Side-chain replacements in a minibinder against a Pseudomonadota host attachment protein

The site on this host attachment protein from Pseudomonadota posed a problem of mixed chemistry. Its largely helical surface set aromatic and aliphatic side chains among acidic and basic ones, so a binder had to cover nonpolar groups without stranding charges away from water. The starting design was a helical minibinder of 64 residues. All structures and binding effects described here were predicted by computation, and none was measured experimentally.

Target sequence, possibly one domain of the protein: MLSSKTLILITDSKVAKFYSSKGSHVQDLLKSIAAEKWWKMLIQKGRDNFFHKMGVSSHFFDPHHEAKENERRSFSLEIKYTLKNVLKSYPADCIVIFSEPKMLGELRKNLASEFKALIHKEINKDLTHCTLQEISGYLRNV

Starting binder sequence: SEERVREAKKIIREILKEHGGELTKEELFKLYMERVGPEKMARFIREGFTQQIPIFVLEVLDEQ

In silico complex, binder last:
Amino acid sequence: MLSSKTLILITDSKVAKFYSSKGSHVQDLLKSIAAEKWWKMLIQKGRDNFFHKMGVSSHFFDPHHEAKENERRSFSLEIKYTLKNVLKSYPADCIVIFSEPKMLGELRKNLASEFKALIHKEINKDLTHCTLQEISGYLRNV
Amino acid sequence: SEERVREAKKIIREILKEHGGELTKEELFKLYMERVGPEKMARFIREGFTQQIPIFVLEVLDEQ
Repeated sequence: MLSSKTLILITDSKVAKFYSSKGSHVQDLLKSIAAEKWWKMLIQKGRDNFFHKMGVSSHFFDPHHEAKENERRSFSLEIKYTLKNVLKSYPADCIVIFSEPKMLGELRKNLASEFKALIHKEINKDLTHCTLQEISGYLRNV
Repeated sequence: SEERVREAKKIIREILKEHGGELTKEELFKLYMERVGPEKMARFIREGFTQQIPIFVLEVLDEQ
């Protein structure tokens, strides 16, 4: 049975959503992150003085095709970082993960040693587009 | 290369230690860019190495 203080992690390869839940009743979206290159904003937006003062172009062109596996690994590390921060303000004692298959494999690699005791279930299902009510419905069958 | 990765992580760890382990991923990445300098960062961007630096930042923070 799910704890009265449960964290629901819902992700695919492009987005991760962190919800609070009281048992199987999803309450609030605590955090949402996208697999965008968060560091590009630091290079390109508002901080252009770093490059402009030295006569270096701040325009970023990526000439290298990055493998999907590297992108999933990078995003899983960002999810772990975010999870640690979310748990500081919402100290859930139970985590349920819904994730598409390839992303779930990557999450297992990065989360297993630190969060094994908290992770109650891992479900291979992409619910990133679901409403709170729909997510609550899936949770009642956990 | 492994040597370039090792050097990047060493610098990131040094910066984090200098700040008592109390940096966000954004702060740590920004300080790394400042330590490395705009010319070297511009080279890293052209070579595609900057795509790996955020991973190293997250990995070093995870070591804490």

Each mutant was made from the best design so far, called the parent, and was compared with it. All replacements were in the binder.

The first pair, F29Y and I45V, was annotated as making the binder worse in predicted binding. In the parent, Phe29 on helix 2 lay against target Trp38, Trp39, Leu42 and Ile43, while Ile45 on helix 3 met target Ile43, Phe51 and Phe60. The mutant could not be placed reliably on the target. A hydroxyl in nonpolar surroundings or a shorter side chain at position 45 could each have been costly, but their effects were not separated.

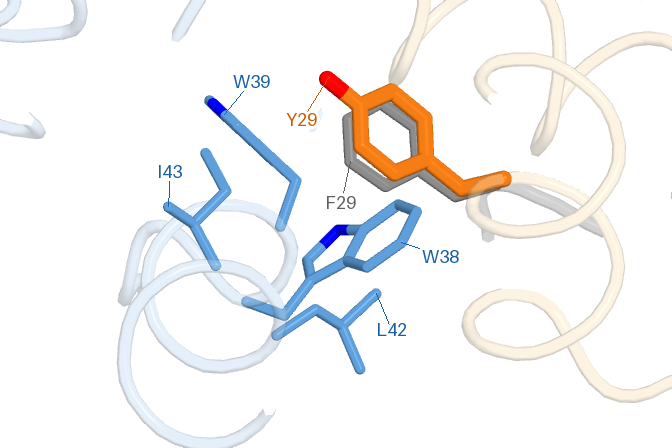
F29Y beside target Trp38, Trp39, Leu42 and Ile43, with the old side chain in gray, the new one in orange and target residues in blue. Throughout, dashed lines are the polar contacts of just the one model drawn; the description keeps to bonds found in a majority of the models.

F29I and P38W were evaluated together for their effect on binding, and the computed call was strongly unfavorable. The first removed the ring that lay against the two target tryptophans. The second put a bulky indole on helix 3, where Pro38 had rested on target Phe50 and Met54. No dependable bound structure emerged, so lost aromatic packing and crowding both remained conjectures.

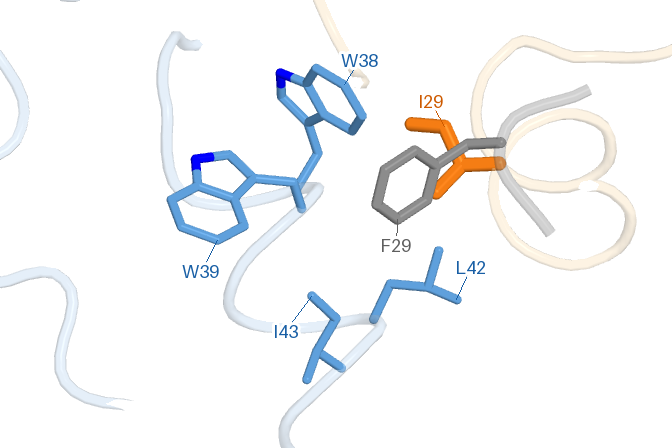
F29I with target Trp38, Trp39, Leu42 and Ile43.

For K25R with F29S, the predicted consequence was that binding worsened greatly. Lys25 on helix 2 had touched target Trp38, Glu78 and Tyr81, with a backbone hydrogen bond to the last. Arginine kept the charge, whereas serine replaced the Phe29 ring with a small polar group. Serine therefore seemed the likelier cause, although the paired replacements and an uncertain binding mode left this unproven.

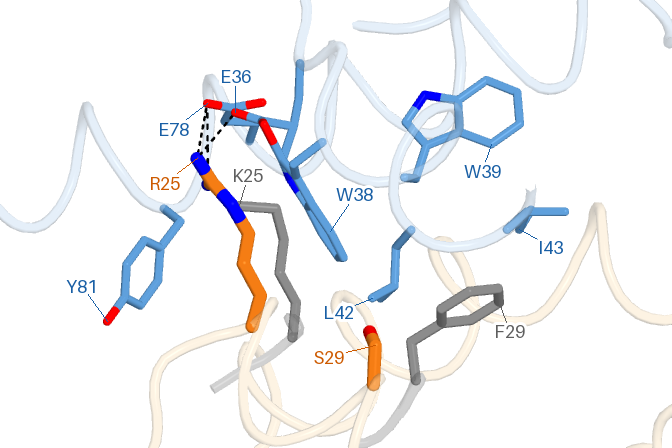
K25R and F29S with target Trp38, Trp39, Leu42, Ile43, Glu78 and Tyr81.

With L58I in place, the target was predicted to be engaged far less well than by the parent. Leu58 on helix 4 had nestled against target Leu77, Glu78 and Tyr81, and the mutant had no well-defined position on the target. Isoleucine matches leucine in size but branches closer to the backbone, which suggested that shape or helical preference mattered here beyond hydrophobicity.

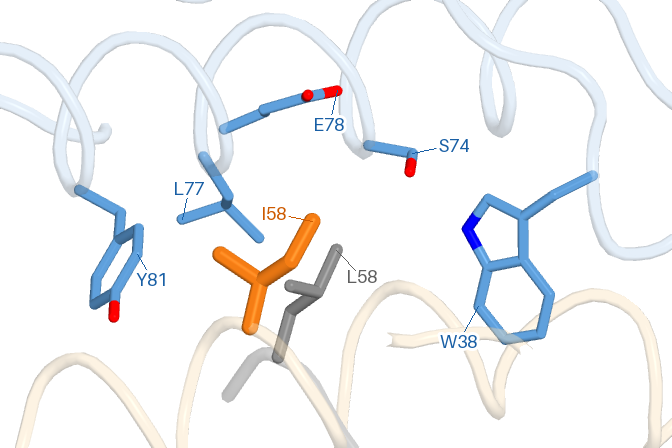
L58I with target Trp38, Ser74, Leu77, Glu78 and Tyr81.

When P38F and E47I were tried, modelled binding dropped sharply. Both lay on helix 3, where Pro38 had contacted target Phe50 and Met54 and Glu47 had no persistent target partner. The mutant's contacts could not be assigned with confidence, and those of the parent did not reveal which replacement was responsible.

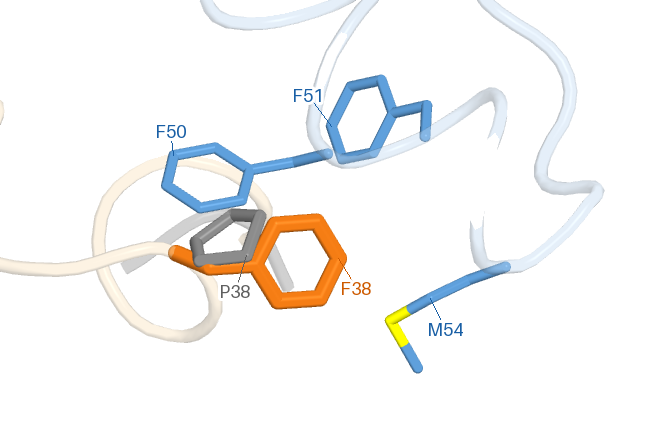
P38F with target Phe50, Phe51 and Met54.

The binder bearing E59D was expected to hold the target far more weakly than the parent did. Glu59 on helix 4 had formed a salt bridge with target Arg73. Aspartate carries the same charge on a side chain shorter by one methylene, so it may have failed to reach the arginine, and it is also less favorable in a helix. No reliable complex was available to distinguish these explanations.

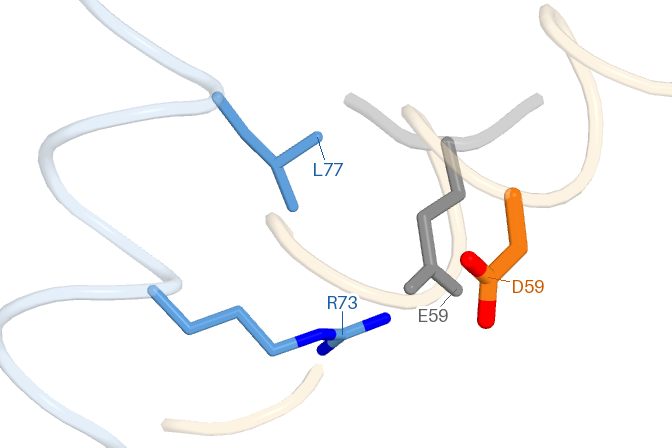
E59D, superimposed on the parent's pose, with target Arg73 and Leu77.

E47S with L58K was annotated as making predicted binding much worse. Binder Glu47 had no steady target contact to lose, but lysine brought a charge to the place where Leu58 had met target Leu77 and Tyr81. The cost of burying that charge was a plausible explanation, despite the nearby target Glu78, although the mutant's placement was unresolved.

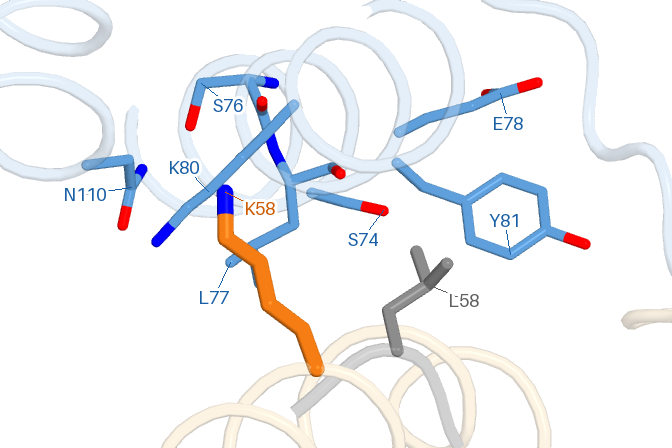
L58K, superimposed on the parent's pose, with target Ser74, Leu77, Glu78, Lys80 and Tyr81.

E26L and L58R were evaluated next, and the prediction was strongly unfavorable. Glu26 on helix 2 had leaned on target Leu42, a seemingly reasonable neighbor for leucine, while arginine put a long, charged group in place of binder Leu58. No convincing complex resulted. The outcome fitted a preference for leucine at position 58 without isolating it, and the starting design remained the parent.

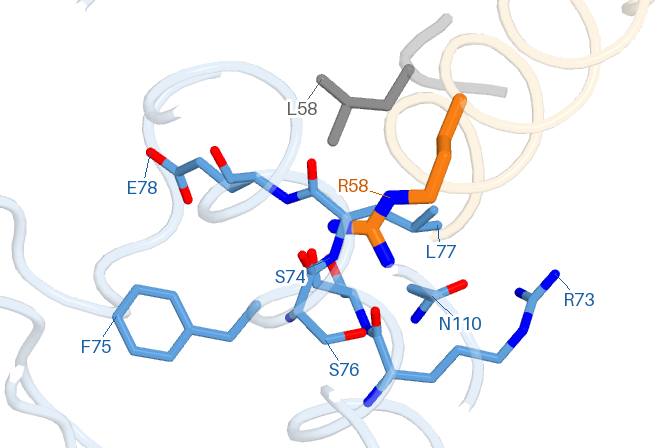
L58R, superimposed on the parent's pose, with target Arg73, Ser74, Leu77 and Glu78.

For P38F with D62N, the computed consequence was that binding improved. Phe38 kept the proline's contacts with target Phe50 and Met54 and added Phe51. On helix 4, binder Asp62 had formed salt bridges with target Lys80 and Lys84 but had also sat near the like charge of target Glu114. Asn62 instead hydrogen-bonded to the backbone of target Leu77 and Tyr81, lay against Lys80 and Tyr81, and made a backbone hydrogen bond to Lys84.

Elsewhere, binder Ile55 gained contact with target Asn70 and Arg73, and binder Leu58 with target Ser74, while binder Lys25 lost target Glu78 and Tyr81. A neutral amide can donate hydrogen bonds and avoids charge repulsion, which may have outweighed the lost salt bridges, but neither replacement was tested alone. Both were carried forward.

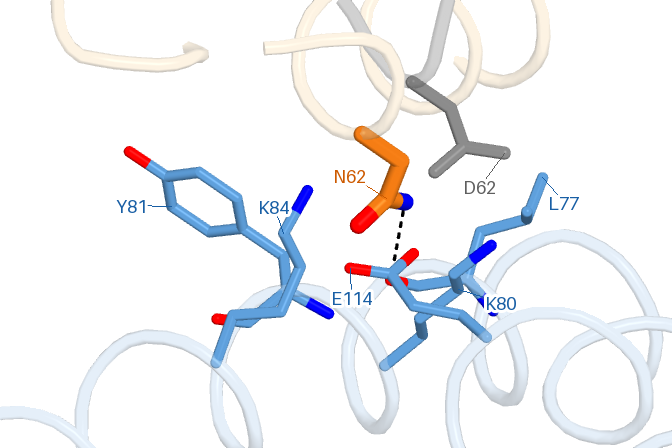
D62N with target Leu77, Lys80, Tyr81, Lys84 and Glu114.

With P54A in place, the target was predicted to be engaged far better than by the new parent. Alanine on helix 4 touched target Trp38 and Trp39, just as proline had. The gains appeared nearby, where binder Gln51 reached target Asn70 and binder Val57 reached target Trp38. Proline lacks the amide hydrogen used in helical hydrogen bonding, so alanine may have allowed a more regular helix that seated these neighbors better. This mutant became the parent.

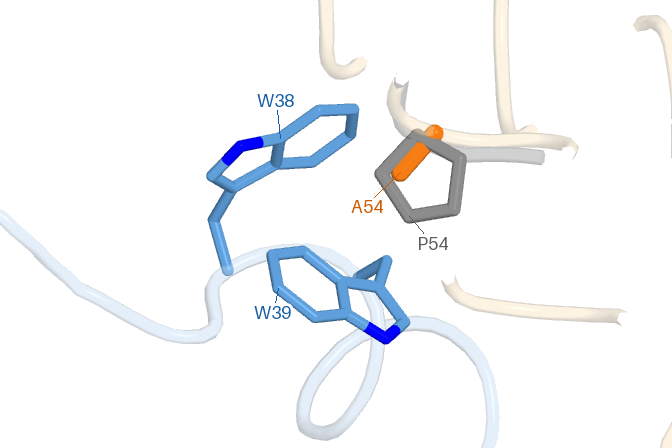
P54A with target Trp38 and Trp39.

R46K and Q51P were tried together, and modelled binding fell. Arg46 on helix 3 had made a backbone hydrogen bond to target His64, whereas Lys46 found no lasting partner. On helix 4, Pro51 retained target Trp39 and Glu66 but lost the glutamine's packing and hydrogen bond with Asn70. Binder Ile45 also parted from target Arg47. Any of these losses could have contributed.

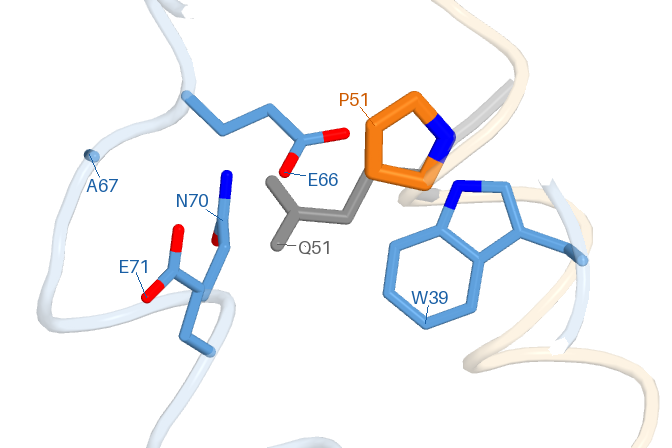
Q51P with target Trp39, Glu66, Ala67, Asn70 and Glu71.

The binder bearing K25E and I45V was computed to adhere far less well than the parent. Glu25 still touched target Trp38 but placed a negative charge near target Glu78. Val45 kept target Ile43 and lost Arg47. Binder Val57 and Leu58 both lost contact with target Trp38, although binder Glu26 gained it. Repulsion and reduced packing were both plausible causes, since I45V had now appeared in two unfavorable mutants but never alone.

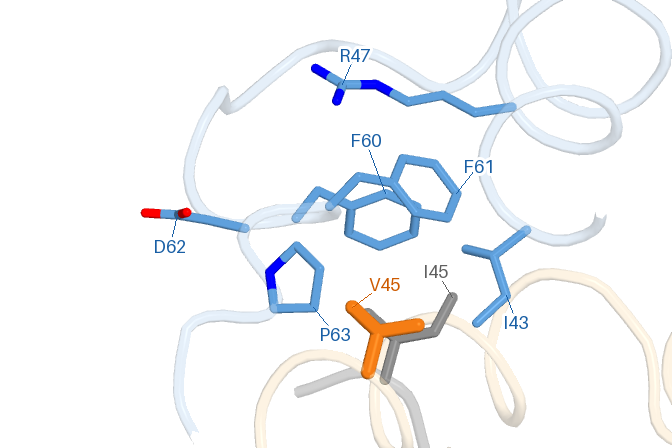
I45V with target Ile43, Arg47, Phe60 and Phe61.

K30E was annotated as making no appreciable difference to predicted binding. On helix 2, both lysine and glutamate lay against target Leu42, and glutamate added a salt bridge to target Lys45. Such a pair may barely repay the cost of shedding water, which could explain the lack of benefit. The replacement was not kept.

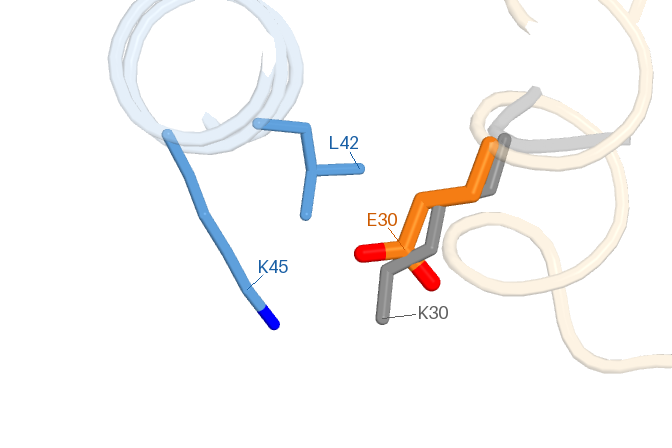
K30E with target Leu42 and Lys45.

F38P and Q51M were evaluated as a pair, and the computed call was favorable. In this parent Phe38 touched only target Phe50, whereas the restored proline met Phe50, Phe51 and Met54. Binder Met51 gave up the glutamine's hydrogen bond to target Asn70 but lay along Trp39, Glu66, Asn70 and, newly, Glu71. Binder Met33 moved from target Leu42 to Phe50 and Phe51, and binder Glu39 gained target Met54. Binder Ile45 and Ile55 lost target Arg47 and Arg73, respectively. Better nonpolar packing may have outweighed these losses, though the credit could not be divided. Both replacements passed into the parent.

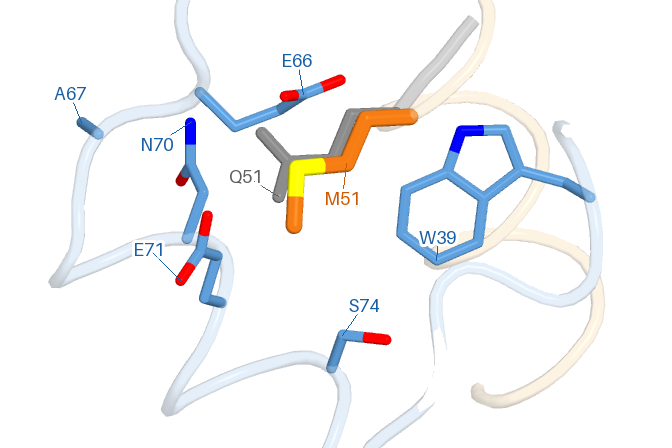
Q51M with target Trp39, Glu66, Asn70 and Glu71.

For F29V with N62E, the predicted consequence was much poorer binding. Valine removed the ring that had spanned target Trp38, Trp39, Leu42 and Ile43. The glutamate side chain could not donate the hydrogen bonds that binder Asn62 had made to the target backbone, and it may have restored repulsion with target Glu114. The mutant's bound arrangement was too uncertain to confirm either effect.

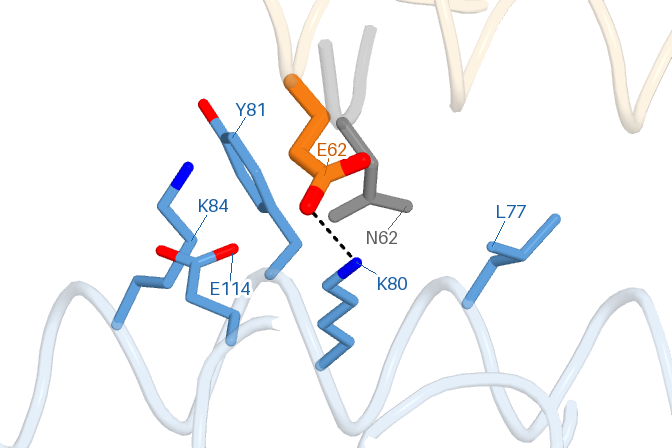
N62E with target Leu77, Lys80, Tyr81, Lys84 and Glu114.

With L23Y and A54Y in place, modelled engagement of the target was far worse than for the parent. Position 23, in a binder loop, only grazed target Tyr81 with either side chain. Binder Tyr54 kept target Trp38, lost Trp39, reached Met41 and Ser74, and hydrogen-bonded to Glu78. However, the binder shifted, and its Lys25, Glu26 and Phe29 lost target Trp38, Leu42 and Trp39, respectively. Binder Glu26 also approached the like charge of target Glu36. The large ring at position 54 probably displaced the binder, although it was not tested alone.

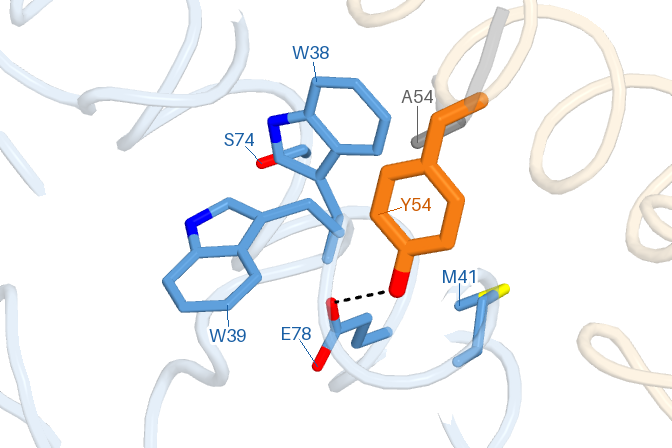
A54Y with target Trp38, Trp39, Met41, Ser74 and Glu78.

The best design overall carried Q51M, P54A and D62N, with position 38 returned to proline. It was predicted to bind far better than the starting design, and its interface was modelled with confidence.

Final binder sequence: SEERVREAKKIIREILKEHGGELTKEELFKLYMERVGPEKMARFIREGFTMQIAIFVLEVLNEQ

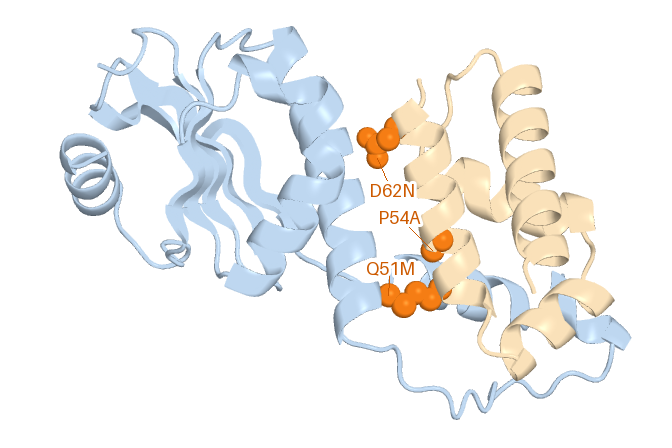
The whole final complex, with the target in pale blue, the binder in pale orange and side chains that differ from the start as orange spheres.

Taken together, the predictions favored broad nonpolar coverage of this target, supported by a few well-placed polar groups. Around target Trp38 and Trp39, the best design placed phenylalanine at binder position 29, flexible methionine at 51 and small, helix-forming alanine at 54, the only gain traced to a single replacement. Binder Met33, Pro38, Met41 and Ile45 covered the patch around target Phe50 and Phe51. Further along helix 4, the predictions favored leucine at 58, the full length of glutamate at 59 opposite target Arg73 and, less certainly, a neutral amide at 62 able to bond to the target backbone.

Single replacements argued against isoleucine at binder position 58 and aspartate at 59. Paired replacements argued more tentatively against giving up Phe29, shortening Ile45, or introducing a positive charge at 58, a negative charge at 25 or 62, proline at 51 or a bulky ring at 54.